User: A lone methionine, on a loop near leucine-rich helices, marks the site on this target, an isocitrate/isopropylmalate family dehydrogenase from Methanothermobacter sp. The binder is a 126-residue nanobody, numbered sequentially rather than by an antibody scheme.

Target: GSAPQIAGKNIANPTAMILTTTLMLKHLNKTQEAQKIQEALERTLLKGIMTPDLGGSASTMEMARAVKEELDNLDKN

Starting nanobody: QVQLQESGGGLVQAGGSLRLSCAASGGTSSINIMAWFRQAPGKAREFAAGIGWRAGITDYEDSVKGRFTISRDNAKNTMYLQMNSLKPEDTAVYYCAALLLERLLQGGSPDEKWYWGKGTQVTVSS

A model of the two together, with the target as the first chain:
Amino acid sequence: GSAPQIAGKNIANPTAMILTTTLMLKHLNKTQEAQKIQEALERTLLKGIMTPDLGGSASTMEMARAVKEELDNLDKN
Amino acid sequence: QVQLQESGGGLVQAGGSLRLSCAASGGTSSINIMAWFRQAPGKAREFAAGIGWRAGITDYEDSVKGRFTISRDNAKNTMYLQMNSLKPEDTAVYYCAALLLERLLQGGSPDEKWYWGKGTQVTVSS
Repeated sequence: GSAPQIAGKNIANPTAMILTTTLMLKHLNKTQEAQKIQEALERTLLKGIMTPDLGGSASTMEMARAVKEELDNLDKN
Repeated sequence: QVQLQESGGGLVQAGGSLRLSCAASGGTSSINIMAWFRQAPGKAREFAAGIGWRAGITDYEDSVKGRFTISRDNAKNTMYLQMNSLKPEDTAVYYCAALLLERLLQGGSPDEKWYWGKGTQVTVSS
């Protein structure tokens, strides 16, 4: 089945955890917060800070930190 | 479900200019990144330019920086690639691509994560 592949992917790639958070926020009608997380992810991806399963060379922690840094930058405004 | 339709390809003399368009439809609210990839004869498909769909931040492959400009029109869900100072080496099939939230949750190779258009031929004659 597909469950083992999804589990292995989620372990190596923080994007799944980030996107699940975004979907939960949208479900809870916290659309503005969800959009900020999505925007932070876009900025991270465009800078090429991605894990190998997305085509980059960053570690899971490097990508997660980059997304957090972009999210913090969006919150300053 | 996302559909990507390229237009604007063609034959152009070296030093000339060309503008590609990519119209996105279906499920576009989930798009994270739109990009242009290109595939020269006998070569692998390679990233040329990308744009963050909501933030508008852009990035370019080194060989096209300063010559290509990616942009978008939010009202039309359309991405553009303005290609100036074209060289014979820019000859390739140019593919519009979109990276969506739902595809980021799936396993697979990087090529399986992007939605792809059918491609448009750009030929630069010397």

Reply: All structures and binding outcomes here are computed predictions, not measurements.

User: The first mutant is Thr58Ser in CDR2. The starting nanobody has no reliable pose, so Thr58's contacts are unknown. Would this mutant lose grip on the target?

Reply: No, its predicted grip tightens, and it becomes the current lead. Ser58 lacks threonine's methyl group and makes no consistent target contact, so the contacts don't explain the gain.

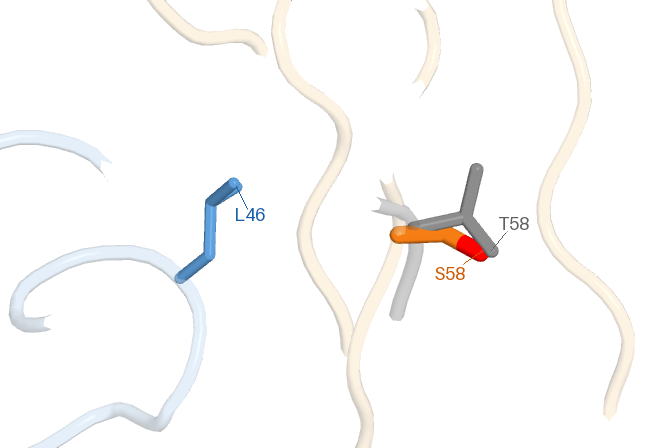
Thr58Ser near target Leu46, with the old side chain in gray, the new one in orange and target residues in blue. Each close-up shows one of several predicted models, with close polar atoms joined by dashes; the description keeps to bonds found in a majority of the models.

User: Are Asn32Pro, Arg54Met and Leu105Phe together harmful or helpful? In the current lead, CDR1's Asn32 hydrogen-bonds to target Glu42, CDR2's Arg54 has no lasting contact, and CDR3's Leu105 rests on target Leu19.

Reply: Very harmful in the prediction, which no longer places the nanobody reliably. Proline cannot make asparagine's side-chain hydrogen bond, and phenylalanine may crowd the target helix, but no single substitution can be blamed.

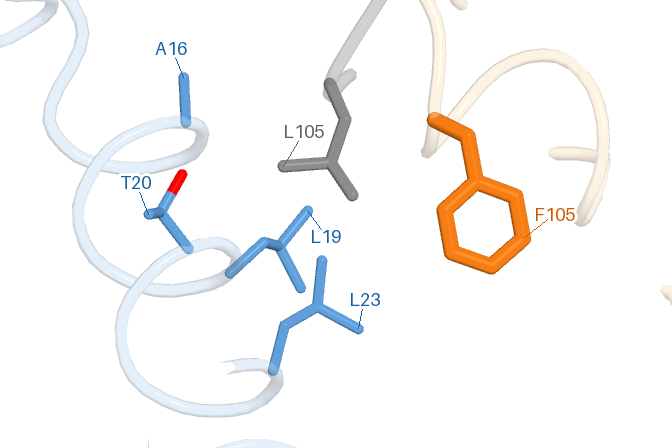
Leu105Phe laid onto the earlier design's pose, with target Ala16, Leu19, Thr20 and Leu23.

User: Any binding benefit from Ile57Leu, Leu101Tyr and Pro110Gly? Ile57 in CDR2 touches target Leu46. In CDR3, Leu101 nestles among target Leu19, Gln38, Leu41 and Glu42, and Pro110 meets target Asp53.

Reply: None. The set is a large predicted liability and leaves no dependable pose. Tyrosine may be too big for Leu101's niche, or glycine may loosen the loop, though the effects can't be separated.

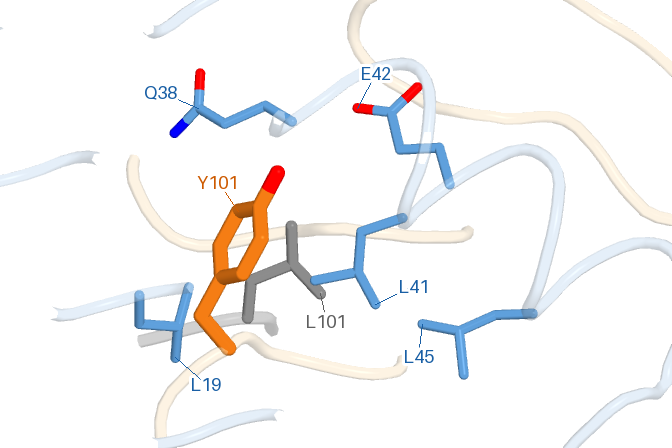
Leu101Tyr among target Leu19, Gln38, Leu41, Glu42 and Leu45.

User: Lys113 in CDR3 lies against target Leu54. Does the Lys113Val mutant hold on more tightly?

Reply: Seemingly not; its modelled grip loosens sharply, and no clear binding position remains. Short, branched valine probably cannot reach the surface that lysine's long side chain covers.

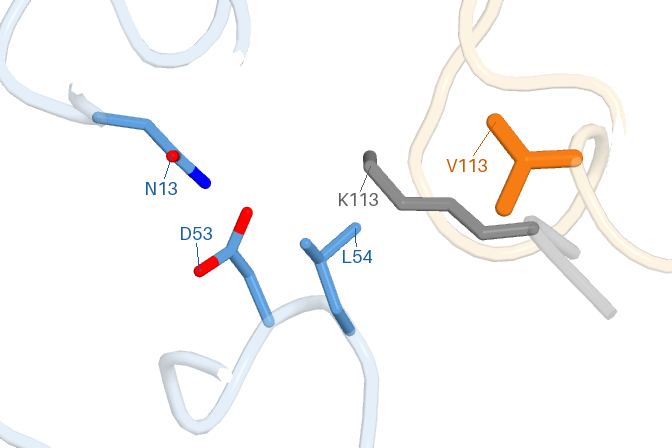
Lys113Val with target Asn13, Asp53 and Leu54.

User: Gly52 in CDR2 only grazes target Leu46. Is Gly52Arg a gain-of-affinity substitution?

Reply: Yes, predicted affinity improves, and Arg52 joins Ser58 in the current lead. The arginine lies along target Glu39, Glu42 and Leu46, forming salt bridges with both glutamates. That pairing seems to outweigh the nearby positive charge of target Arg43, as well as the lost packing of Ile57 on target Leu46 and of binder Asp59 on target Lys47.

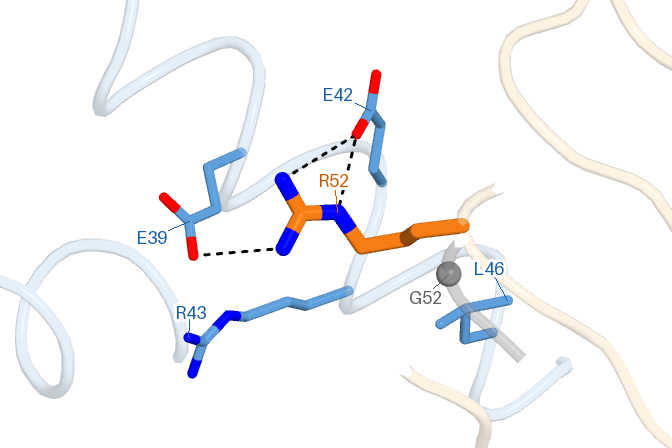
Gly52Arg with target Glu39, Glu42, Arg43 and Leu46.

User: Ser29 in CDR1 has no stable contact with the target. Would a Ser29Gly mutant lose grip?

Reply: No, its computed grip stays about the same. Glycine makes no regular contact either, so the serine's hydroxyl appears dispensable. The current lead is unchanged.

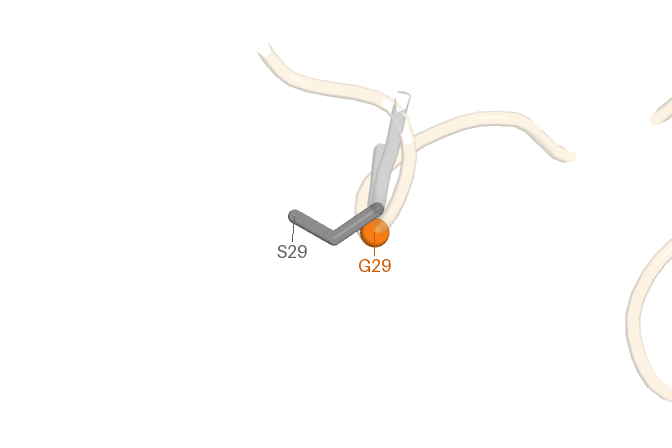
Ser29Gly, with no target residue close enough to draw.

User: Arg54 likewise has no steady partner on the target. Is Arg54Lys harmful or helpful to the complex?

Reply: Neither; it is predicted to be roughly neutral and isn't kept. Lysine preserves the charge and also stays out of the interface, which probably explains why so little changes.

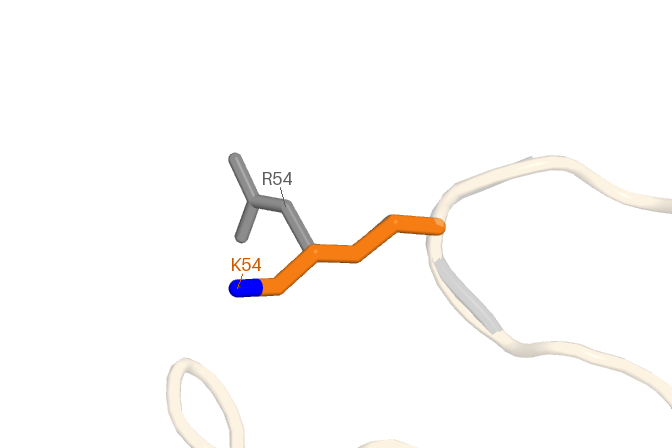
Arg54Lys, with no target residue within drawing range.

User: In the current lead, Lys113 touches target Asp53 and Leu54 and forms a salt bridge with that aspartate. Any binding benefit from Lys113Tyr?

Reply: No predicted benefit and no harm, so lysine stays. Tyrosine loses the salt bridge but covers both target residues. Elsewhere, Leu101 gains target Leu41, Leu105 trades target Ala16 for Leu23, and Pro110 leaves target Leu54 and Gly55. Considering valine's result in the earlier lead, reach may matter more here than charge.

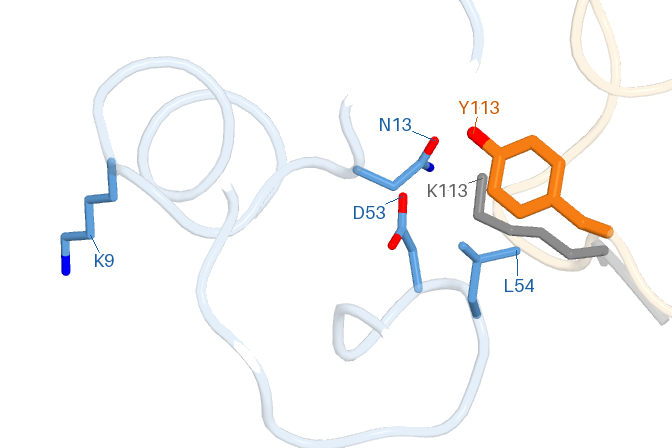
Lys113Tyr with target Lys9, Asn13, Asp53 and Leu54.

User: Leu101 now sits against target Leu19, Gln38 and Glu42. Does the Leu101Ser mutant hold on more tightly?

Reply: Seemingly not; its predicted grip loosens. Serine hydrogen-bonds to target Gln38 but gives up leucine's packing. A small polar group is apparently a poor exchange for a hydrophobic side chain that fills the space between helices.

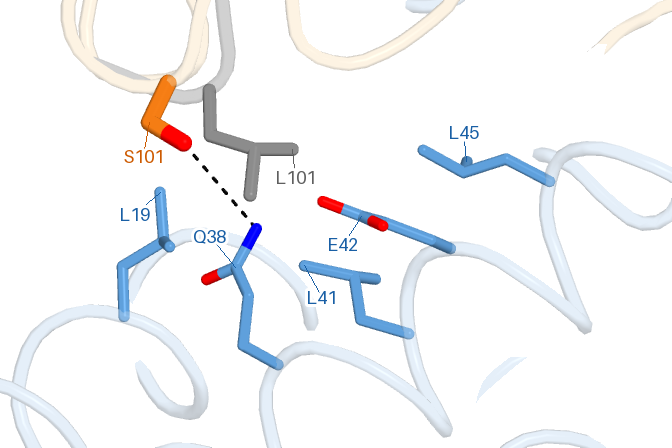
Leu101Ser among target Leu19, Gln38, Leu41, Glu42 and Leu45.

User: Ile51 in CDR2 just brushes target Leu46. Is Ile51Leu a gain-of-affinity substitution?

Reply: No, computed affinity is essentially unchanged, and isoleucine stays. Leucine makes the same glancing contact, so moving the side chain's branch point likely matters little to the target.

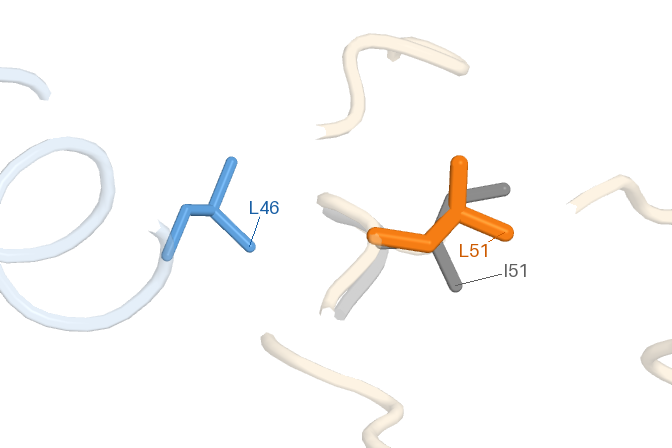
Ile51Leu beside target Leu46.

User: Would a mutant with Asn32Thr, Asp59Phe and Leu101Ser lose grip? Asn32 now only skims target Gln38 and Glu42, CDR2's Asp59 leans on target Leu46, and Leu101 still meets target Leu19, Gln38 and Glu42.

Reply: Yes, its grip is expected to loosen greatly, and it has no convincing pose. Leu101Ser is already unfavorable alone. The larger drop suggests further harm from one or both of the other substitutions.

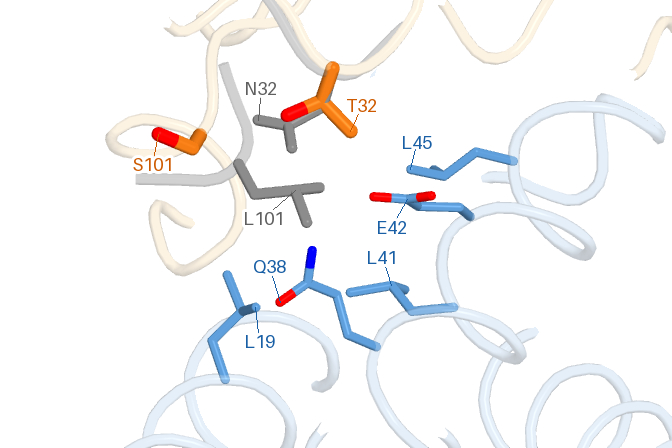
Leu101Ser and Asn32Thr laid onto the earlier design's pose, with target Leu19, Gln38, Leu41, Glu42 and Leu45.

User: Are Ile33Tyr, Ile51Phe and Pro110Val together harmful or helpful? CDR1's Ile33 presses on target Glu42, Leu45 and Leu46, Ile51 scarcely reaches target Leu46, and Pro110 lies over target Asp53, Leu54 and Gly55.

Reply: Severely harmful, by prediction, with no settled arrangement for the complex. The aromatic rings may overfill the space beside the target helix, and losing proline may reshape CDR3. Any of these could be responsible.

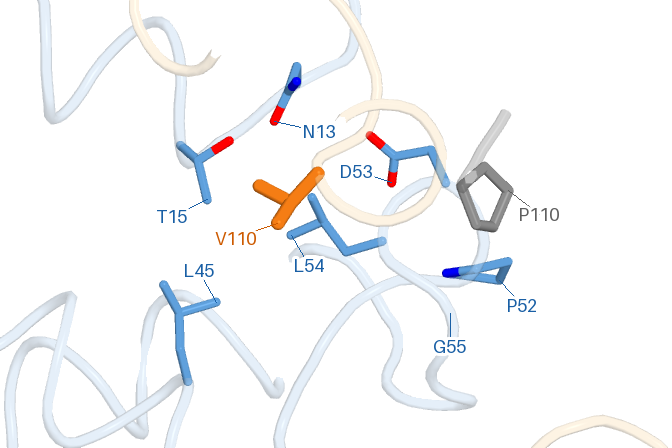
Pro110Val laid onto the earlier design's pose, with target residues including Asp53, Leu54 and Gly55.

User: Any binding benefit from Ser29Gly, Ile57Leu and Leu104Phe? Ser29 has no regular contact, and Ile57 is only just touching target Leu46. CDR3's Leu104 contacts target Thr15, Leu19 and Leu54, with a backbone hydrogen bond to target Asn13.

Reply: Yes, a predicted benefit, and all three enter the current lead. Leu57 settles against target Arg43 and Leu46. Phe104 lies on target Thr15 and Ala16, without the old hydrogen bond, while Gly29 stays clear. Leu101 gains target Leu41, binder Trp114 gains target Met50, Leu105 shifts from target Ala16 to Leu23, and Pro110 leaves target Asp53 and Leu54.

Since Ser29Gly is neutral alone, the gain plausibly comes from better hydrophobic fit at position 57, 104 or both.

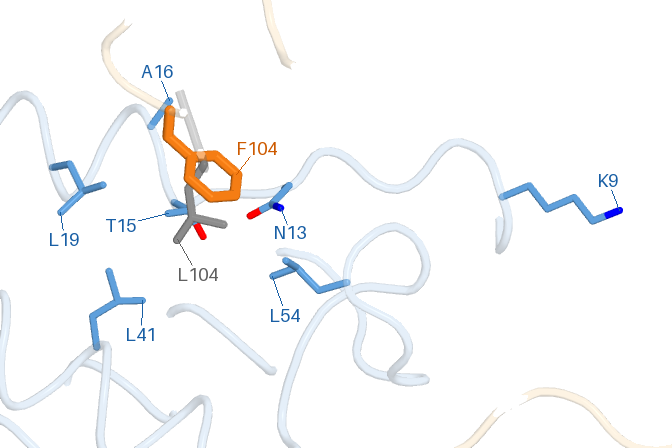
Leu104Phe with target residues including Asn13, Thr15, Ala16, Leu19 and Leu54.

User: In this lead, Asn32 hydrogen-bonds to target Glu42. Does the Asn32Tyr mutant hold on more tightly?

Reply: Seemingly not; its modelled grip is far looser. Tyrosine keeps a hydrogen bond to target Glu42 and also packs against it, but Ile33 loses that glutamate and Arg52 no longer packs against target Glu39. The ring may displace its neighbors.

The contacts don't fully explain so large a drop, because other shifts look favorable. Binder Phe47, Leu105 and Pro110 gain target Lys47, Ala16 and Asp53, respectively, and Arg52 is no longer close to target Arg43.

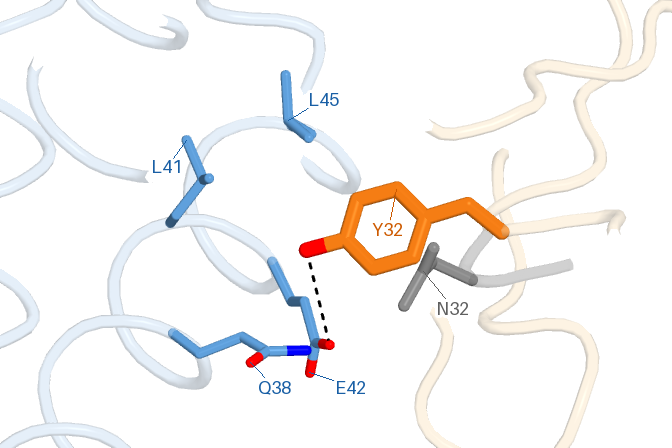
Asn32Tyr with target Gln38, Leu41, Glu42 and Leu45.

User: Do Leu57Ile, Leu99Phe and Phe104Trp add up to a gain of affinity? Leu57 contacts target Arg43 and Leu46, CDR3's Leu99 grazes target Leu45 and Leu54, and Phe104 covers target Thr15 and Ala16.

Reply: No, they greatly reduce predicted affinity. Ile57 only brushes target Leu46, Phe99 meets target Leu45, and Trp104 sits on target Thr15 and Leu19. Meanwhile, Leu101 loses target Leu41 and Glu42, and Trp114 loses target Met50. The larger rings may prop CDR3 away from the surface, but the reversal at position 57 could also contribute.

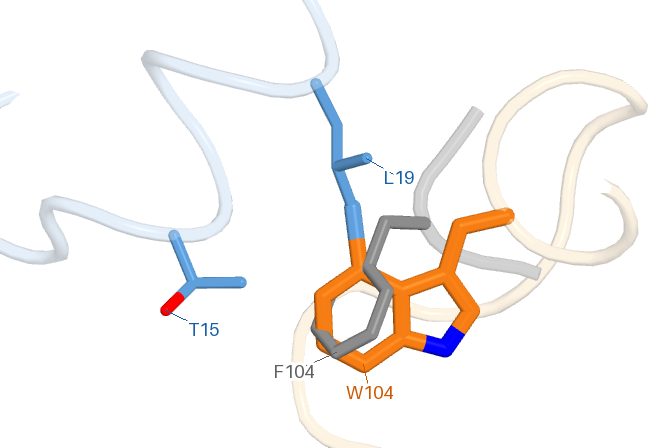
Phe104Trp with target Thr15 and Leu19, the old binder laid onto the new pose.

User: Leu105 rests on target Leu19 and Leu23. Would a Leu105Arg mutant lose grip?

Reply: Yes, its grip is predicted to loosen. Arginine keeps target Leu23 but loses Leu19 and comes near the like charge of target Lys26. Binder Glu102 gains a hydrogen bond to target Gln38, and binder Glu112 reaches target Thr15. However, Ile33 loses target Leu46, and Leu101 loses target Gln38 and Leu41. A hydrophobic patch edged by lysine probably suits a positive side chain poorly.

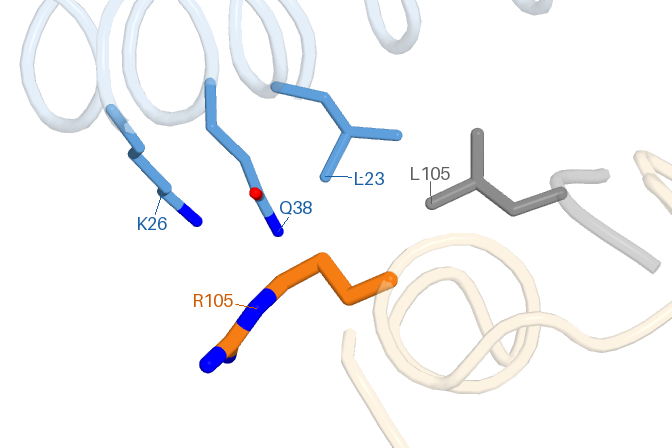
Leu105Arg with target Leu23, Lys26 and Gln38, the old binder laid onto the new pose.

User: Gly108 in CDR3 makes no persistent target contact. Is Gly108Pro harmful or helpful?

Reply: Neither; the prediction is roughly neutral, and glycine stays. Proline also remains off the target, and the loop seems to tolerate its stiffer backbone.

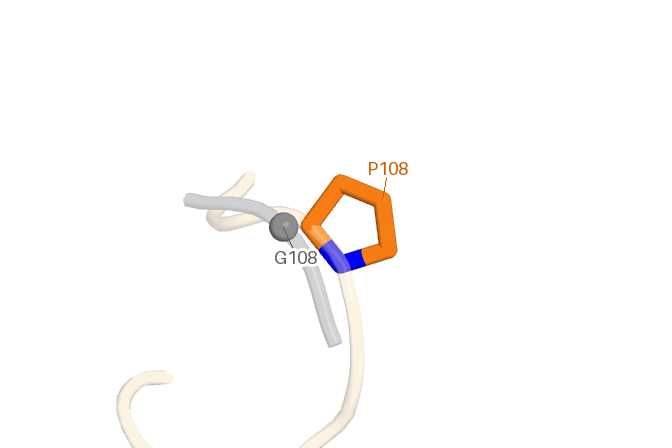
Gly108Pro, with no target residue near enough to show.

User: Which design comes out best overall?

Reply: The one carrying Ser29Gly, Gly52Arg, Ile57Leu, Thr58Ser and Leu104Phe. Its predicted binding is far better than the starting nanobody's, and its interface is modelled with confidence.

Final nanobody: QVQLQESGGGLVQAGGSLRLSCAASGGTGSINIMAWFRQAPGKAREFAAGIRWRAGLSDYEDSVKGRFTISRDNAKNTMYLQMNSLKPEDTAVYYCAALLLERFLQGGSPDEKWYWGKGTQVTVSS

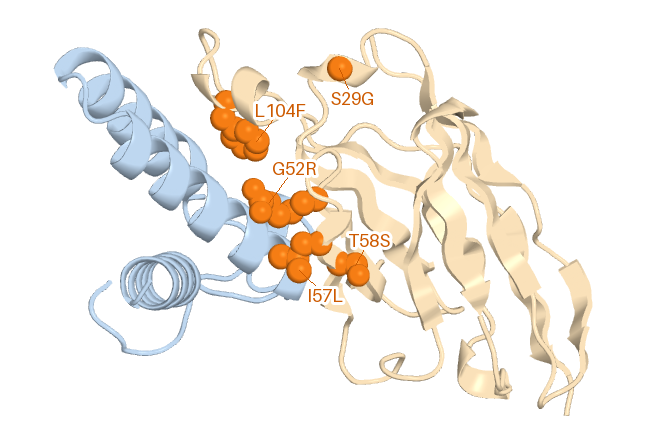
The whole final complex, with the target in pale blue, the binder in pale orange and side chains that differ from the start as orange spheres.

User: What does this target want from a binder?

Reply: The predictions favor hydrophobic packing on its helices, with a positive charge facing its glutamates. The clearest single-substitution evidence supports arginine at binder position 52 for target Glu39 and Glu42, leucine at 101 between target Leu19 and Leu41, and leucine at 105 on target Leu19 and Leu23. Position 32 favors compact asparagine over tyrosine beside target Glu42. Position 113 seems to need enough length to reach target Leu54, which lysine or tyrosine supplies.

In the modelled interface, binder Ile33, Leu57 and Asp59 also gather around target Leu46, and Phe104 covers target Thr15 and Ala16. The framework's Phe37 and Phe47 join Trp114 around target Met50, the lone methionine of the site. None of these binder positions is tested alone.

The predictions disfavor serine at 101, arginine at 105, tyrosine at 32 and valine at 113. Most combinations that add aromatic bulk at the interface also fare badly, the set containing Phe104 being the exception. The single substitutions at 29, 51, 54 and 108, which have little or no target contact, leave predicted binding about the same.